The target is the transcriptional regulator Xre from Sphingomonadales.

Target sequence: MERKSVVTRVPKVEVPVVDVAAIRASTGLSQSAFARSIGVPKGTLLNWEHGRRRPTGPAQVLLAMIAKKPSLVSELLR

Starting binder sequence: SSSKKIKKVLKKLFKFLLKSASKNGKITKKKYNKFKKIFEELLDNWFSNGDSTSDDDLEEFLKFIDFFS

Predicted starting complex, target first:
């Protein structure tokens, strides 16, 4: 249930809700490799996957791009 | 900081997507310029301040990515 403010700073326009764990799973990457590919610490990624924190605006865009085309991470790891 | 690294990653992906689309002839010059402008505005807004929103621009950009899918 919404014991915390799930609508904190929610703009009128909904940025697509991102399921970070599902996005990573679609890439086939481990948590460590995925975190490295997008330039964040592994702990930050884990907080996103467990719903403890939301990605920032730029991170939301990056994750949305990867969700639509998971093969993009291959270019990030080169 | 992480914000700067993520912005560099976004630029790299954008460059890759534009190169791929141009190589395959899949976008017109008008669509290329439109998507480039939208992406540059998103980056400028986020680099300049973190809460200036172009949620409509973000949605337009995500539709562009979907077009490539």
């Amino acid at each position: 249930m919404e014991r915390k403010s799930v609508v904190t700073r929610v703009p009128k326009v909904e940025v697509p809700v991102v399921d970070v764990a599902a996005i990573r799973a679609s890439t086939g990457l481990s948590q460590s490799a995925f975190a490295r590919s997008i330039g964040v610490p592994k702990g930050t990624l884990l907080n996103w996957e467990h719903g403890r924190r939301r990605p920032t605006g730029p991170a939301q865009v990056l994750l949305a791009m990867i969700a639509k085309k998971p093969s993009l991470v291959s270019e990030l790891l080169r | 900081s992480s914000s700067k690294k993520i912005k560099k990653v976004l630029k790299k992906l954008f460059k890759f997507l534009l190169k791929s689309a141009s190589k395959n002839g899949k976008i017109t010059k008008k669509k290329y310029n439109k998507f480039k402008k939208i992406f540059e505005e998103l980056l400028d807004n986020w680099f300049s301040n973190g809460d200036s929103t172009s949620d409509d621009d973000l949605e337009e950009f995500l539709k562009f990515i979907d077009f490539f899918s």

Every structure and binding outcome here comes from prediction, not measurement.

## Trial 1

Binder isoleucine 6 to histidine and leucine 13 to methionine give a predicted interface far worse than that of the reference (the best design so far, here the starting one). Both original residues sit in helix 1, where Ile6 rests on target Val40, Pro58, Ala59 and Leu62, and Leu13 on target Met65, Leu72 and Leu76. The mutant cannot be placed reliably on the target. A polar histidine ring may suit this hydrophobic surface poorly.

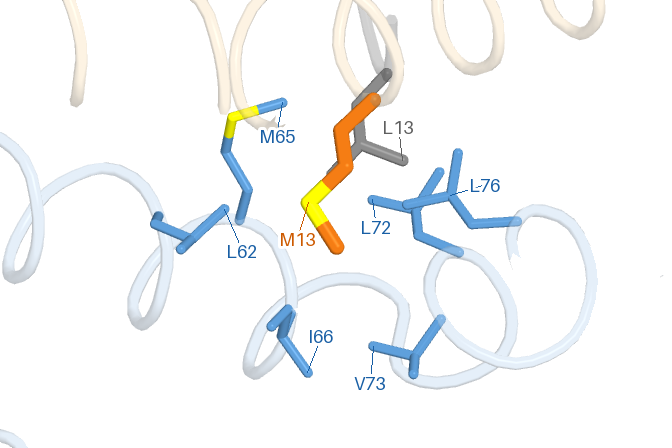
Leucine 13 to methionine near target Met65, Leu72 and Leu76, with the old side chain gray, the new one orange and target residues blue. Throughout, dashed lines are the polar contacts of just the one model drawn; only those that persist from model to model count as bonds in the text.

## Trial 2

The sequence containing leucine 13 to methionine and leucine 43 to isoleucine is predicted to bind more loosely. Binder Leu43, in helix 2, has no consistent target contact, so any effect there may act through the binder's own fold. The mutant's placement is too uncertain to show which mutation matters.

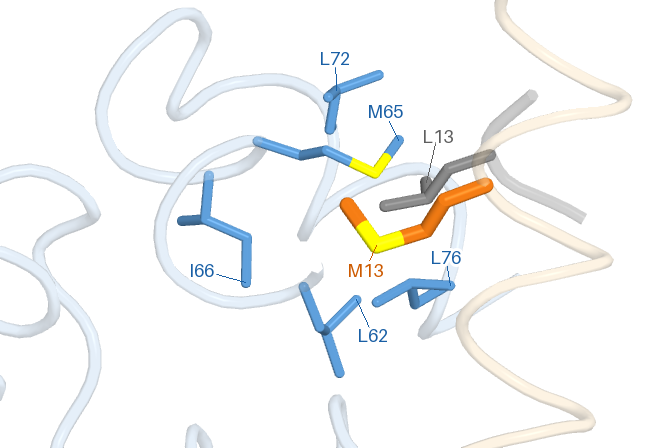
Leucine 13 to methionine, with target Leu62, Met65, Ile66, Leu72 and Leu76.

## Trial 3

Isoleucine 6 to histidine with leucine 17 to isoleucine greatly destabilizes the modelled complex. Binder Leu17 lies against target Leu72 in the reference, but the new contacts cannot be read with confidence. Both large losses so far share His6, which points suspicion at the histidine.

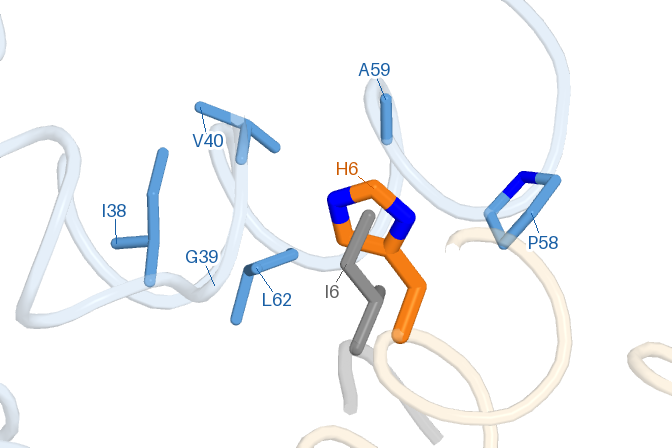
Isoleucine 6 to histidine, with target Val40, Pro58, Ala59 and Leu62.

## Trial 4

With valine 9 to isoleucine and phenylalanine 61 to isoleucine, the predicted interface is about equal to that of the reference, and neither mutation is kept. Binder Ile9 meets target Ile38, Leu62 and Leu76, just as valine does. In helix 3, binder Ile61 keeps target Val61 but loses Met65. Both positions stay hydrophobic, which may be why the pair is tolerated.

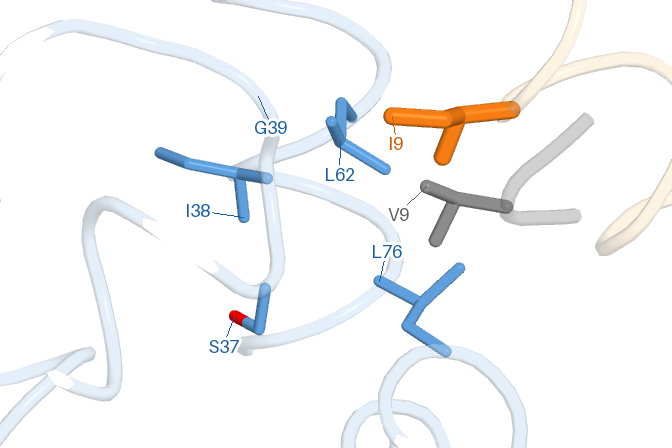
Valine 9 to isoleucine, with target Ile38, Leu62 and Leu76.

## Trial 5

The sequence containing isoleucine 6 to histidine, leucine 13 to methionine and tryptophan 46 to methionine is predicted to bind far more loosely. In the reference, Trp46 reaches from binder helix 2 to target Pro58 and Val61. No dependable arrangement emerges for the mutant. The first two mutations already fare very poorly in trial 1, so this says little about the tryptophan.

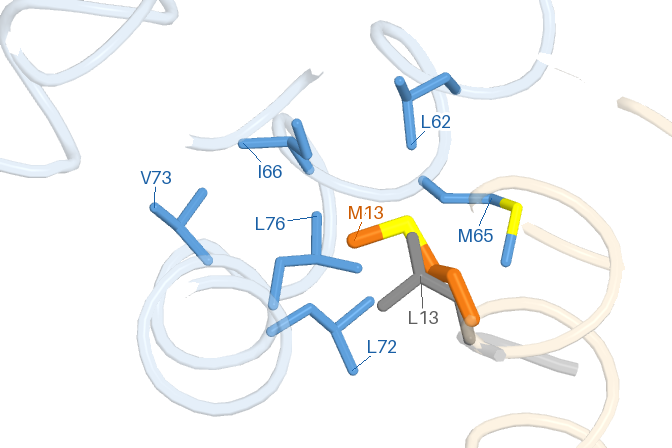
Leucine 13 to methionine, with target Met65, Leu72, Val73 and Leu76.

## Trial 6

Phenylalanine 16 to serine with aspartate 55 to asparagine destabilizes the predicted complex. Binder Phe16 covers target Leu72 and Glu75, while binder Asp55 touches target Val13. The new contacts are uncertain, but a small polar serine probably cannot replace the packing of an aromatic ring.

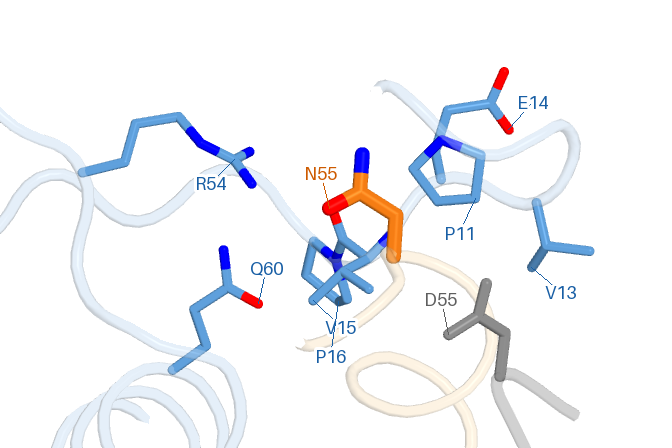
Aspartate 55 to asparagine, overlaid on the reference pose, with target Val13, Arg54 and Gln60.

## Trial 7

For leucine 13 to proline and aspartate 55 to glutamine, the computed interface is worse than that of the reference. The mutant has no trustworthy docked position. Proline lacks a backbone amide hydrogen and may distort helix 1 where it faces target Met65, Leu72 and Leu76, though the glutamine could also contribute.

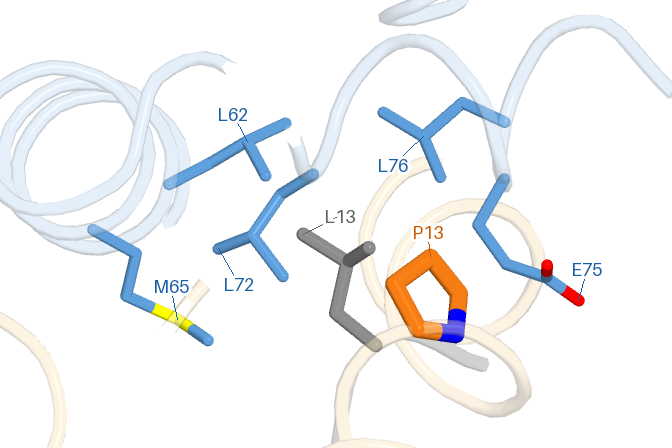
Leucine 13 to proline, overlaid on the reference pose, with target Met65, Leu72 and Leu76.

## Trial 8

The sequence containing leucine 10 to glutamate, aspartate 56 to methionine and phenylalanine 61 to tyrosine is expected to bind more loosely. Binder Leu10 sits on target Pro58, Val61 and Leu62, and binder Phe61 on target Val61 and Met65. Binder Asp56 makes no lasting contact. The mutant's geometry is unresolved, but burying a carboxylate or hydroxyl against these nonpolar residues would plausibly be costly.

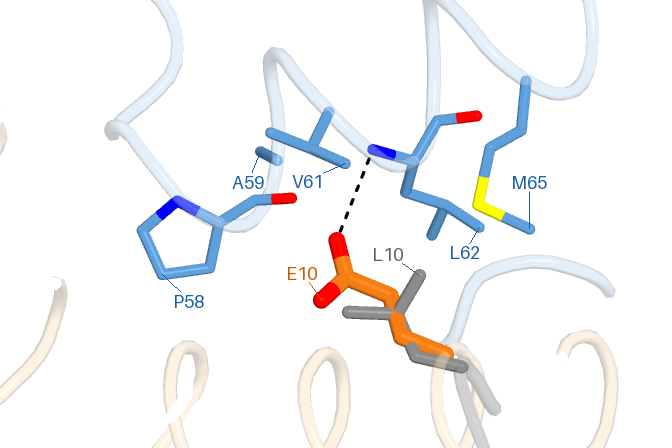
Leucine 10 to glutamate, with target Pro58, Val61 and Leu62.

## Trial 9

Valine 9 to threonine with leucine 10 to isoleucine stabilizes the predicted complex, and this design becomes the reference. Binder Thr9 keeps target Leu62 and Leu76 but loses Ile38, while binder Ile10 retains target Pro58, Val61 and Leu62. These contacts do not explain the gain, and neither mutation can be credited separately.

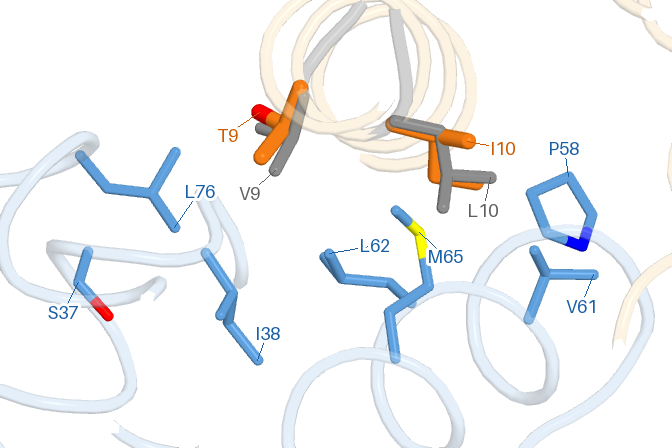
Valine 9 to threonine and leucine 10 to isoleucine, with target Ile38, Pro58, Val61, Leu62 and Leu76.

## Trial 10

With serine 2 to tyrosine, lysine 12 to leucine and aspartate 51 to glycine, the predicted interface roughly matches that of the reference, which stays unchanged. Binder Tyr2 leans on target Val40 and Pro41, which serine only grazes. Binder Leu12 gives up the lysine's hydrogen bond to the backbone of target Glu75, and the binder's loop position 51 remains peripheral. The gain and loss may cancel.

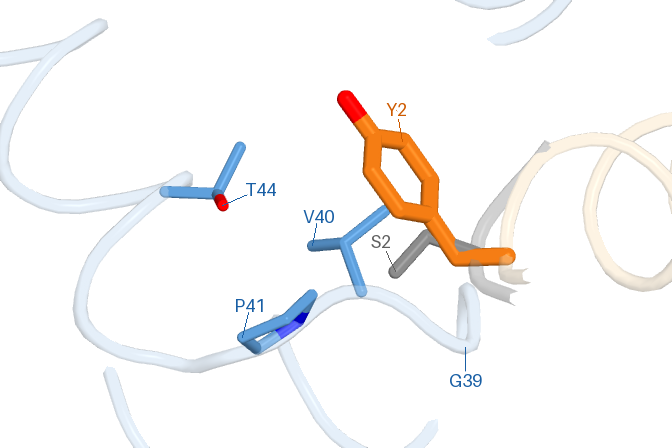
Serine 2 to tyrosine, with target Gly39, Val40, Pro41 and Thr44.

## Trial 11

The sequence containing phenylalanine 16 to methionine, aspartate 51 to glycine and phenylalanine 61 to leucine is predicted to bind far more loosely. It removes the aromatic rings facing target Leu72 and Glu75 on one side, and Val61 and Met65 on the other. Reduced packing and a more flexible loop are possible causes, but there is no reliable complex in which to check them.

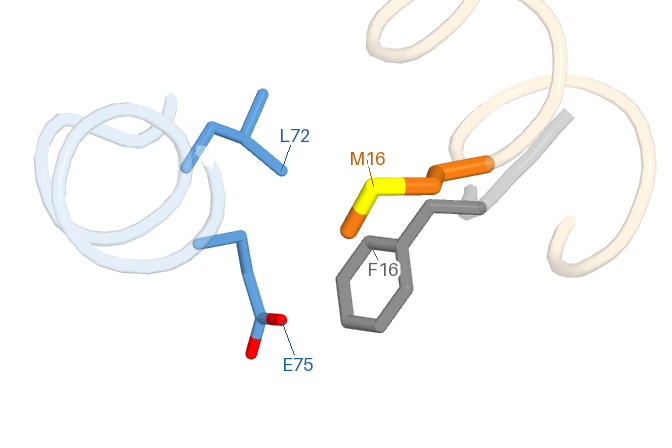
Phenylalanine 16 to methionine, with target Leu72 and Glu75.

## Trial 12

Isoleucine 10 to alanine, phenylalanine 16 to leucine and threonine 53 to alanine together destabilize the modelled complex. Binder Ala10 keeps target Leu62 but no longer reaches Pro58 or Val61, and binder Leu16 keeps target Glu75 but loses Leu72. Loop position 53 loses its faint touch on target Gly57. Binder Leu13 and Phe14 pick up target Leu62 and Met65 respectively, apparently too little to offset the shorter side chains.

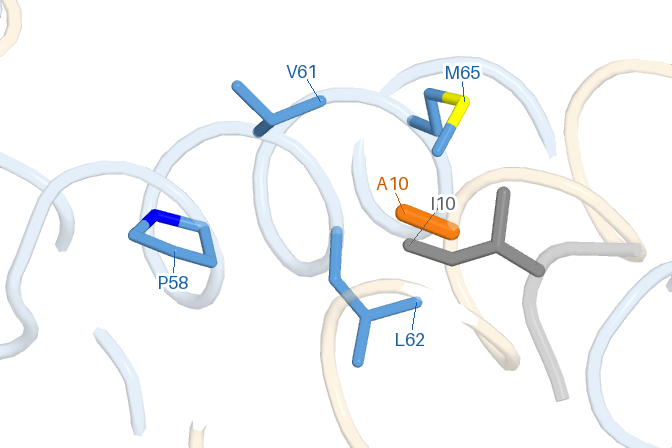
Isoleucine 10 to alanine, with target Pro58, Val61, Leu62 and Met65.

## Trial 13

Isoleucine 6 to histidine and leucine 13 to methionine, now alongside binder Thr9 and Ile10, give a predicted interface far worse than that of the reference. As in trial 1, the mutant finds no convincing placement. The altered neighbours in helix 1 do not rescue this pair.

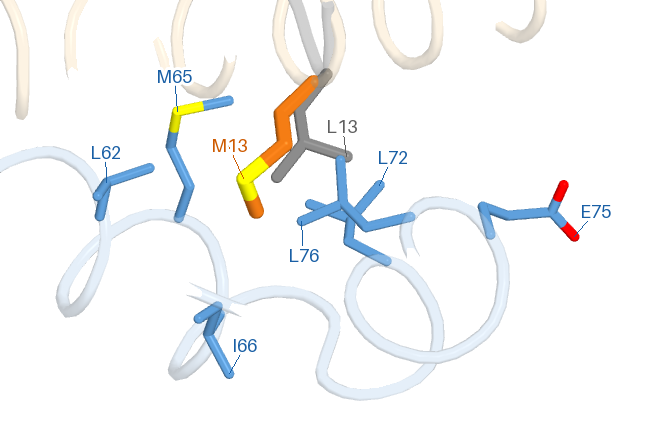
Leucine 13 to methionine, with target Met65, Leu72, Glu75 and Leu76.

## Trial 14

The sequence containing isoleucine 6 to histidine and phenylalanine 16 to methionine is computed to bind far more loosely. The original residues hold helix 1 at separate points, around target Val40 and Pro58 and at target Leu72 and Glu75. The new contacts are unknown, but disturbing both may unseat the helix.

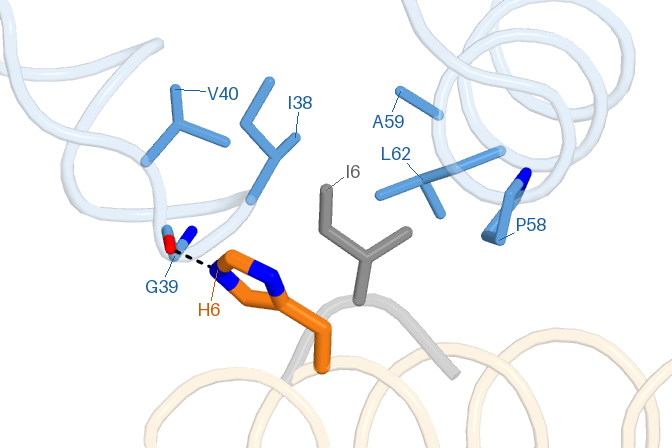
Isoleucine 6 to histidine, with target Ile38, Val40, Pro58 and Leu62.

## Trial 15

Leucine 17 to aspartate, aspartate 55 to tyrosine and leucine 58 to methionine greatly destabilize the predicted complex. In the reference, binder Leu17 meets target Leu72, binder Leu58 meets target Val61, and binder Asp55 has no stable partner. Charge beside target Leu72 is a plausible cause, although the mutant's placement is too doubtful to confirm it.

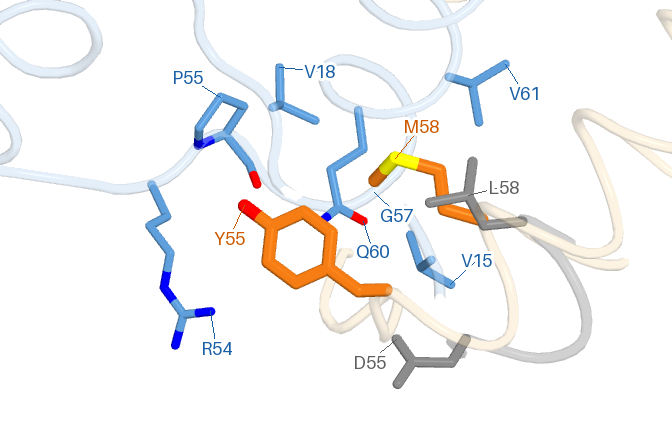
Aspartate 55 to tyrosine and leucine 58 to methionine, overlaid on the reference pose, with target Arg54, Gln60 and Val61.

## Trial 16

With leucine 13 to methionine, tryptophan 46 to methionine and serine 69 to valine, the predicted interface is far better than that of the reference, and all three mutations are carried forward. Binder Met13 keeps target Met65, Leu72 and Leu76 and adds Leu62 and Ile66, suggesting that its flexible chain reaches further across the hydrophobic patch. Binder Met46 still meets target Val61. Binder Val69 rests on target Lys69, whereas serine only brushes target Lys68.

Elsewhere, binder Lys12 gains packing with target Leu76, and binder Asp51 with target Pro58. Binder Lys5 loses target Gly39, and binder Ile65 loses target Met65 and Lys68. Met13 also appears in designs that fare worse, including trial 2 without His6, so any benefit seems to depend on the surrounding sequence.

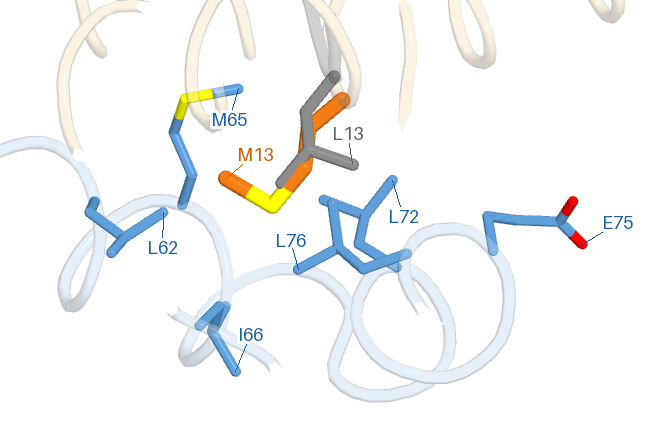
Leucine 13 to methionine, with target Leu62, Met65, Ile66, Leu72 and Leu76.

## Trial 17

The sequence containing serine 2 to tyrosine and aspartate 51 to glycine is predicted to bind more loosely, so the reference stands. Binder Tyr2 spreads over target Val40, Pro41 and Thr44, but binder Gly51 only skims target Gly57 and Pro58. Both mutations are part of the neutral trial 10. Binder Asp51 has since settled against target Pro58, so removing it may now cost more.

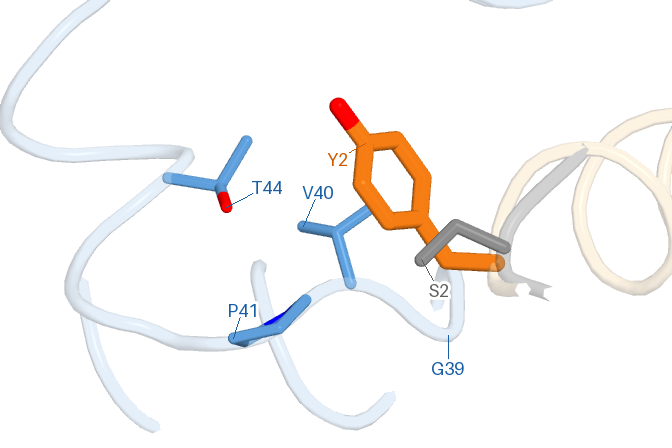
Serine 2 to tyrosine, with target Val40, Pro41 and Thr44.

## What the target wants

The best design comes from trial 16 and has a confidently predicted interface, far better than that of the start. It carries valine 9 to threonine, leucine 10 to isoleucine, leucine 13 to methionine, tryptophan 46 to methionine and serine 69 to valine.

Final binder sequence: SSSKKIKKTIKKMFKFLLKSASKNGKITKKKYNKFKKIFEELLDNMFSNGDSTSDDDLEEFLKFIDFFV

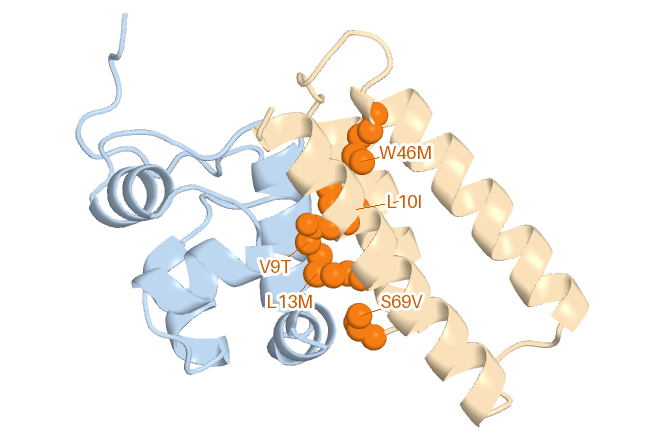
The whole final complex, with the target pale blue, the binder pale orange and side chains that differ from the start as orange spheres.

The predictions favor a largely hydrophobic face on binder helix 1. Branched Ile6 and Ile10 cover the area around target Pro58 and Leu62, flexible Met13 spans target Leu62, Met65, Ile66, Leu72 and Leu76, and Phe16 and Leu17 cover target Leu72. Binder position 9 accepts valine, isoleucine or threonine in the combinations tried.

From the other helices, binder Met46, Phe47, Leu58 and Phe61 supply nonpolar packing around target Val61. Binder Asp51 rests on target Pro58, binder Asp66 forms a salt bridge with target Lys68, and binder Val69 meets target Lys69.

The predictions disfavor binders with histidine at 6, glutamate or alanine at 10, proline at 13, aspartate at 17, or any tested replacement of Phe16. Each of these comes with other mutations, so individual blame is an inference. Overall, the predictions favor keeping helix 1 unbroken and its central contacts bulky and nonpolar.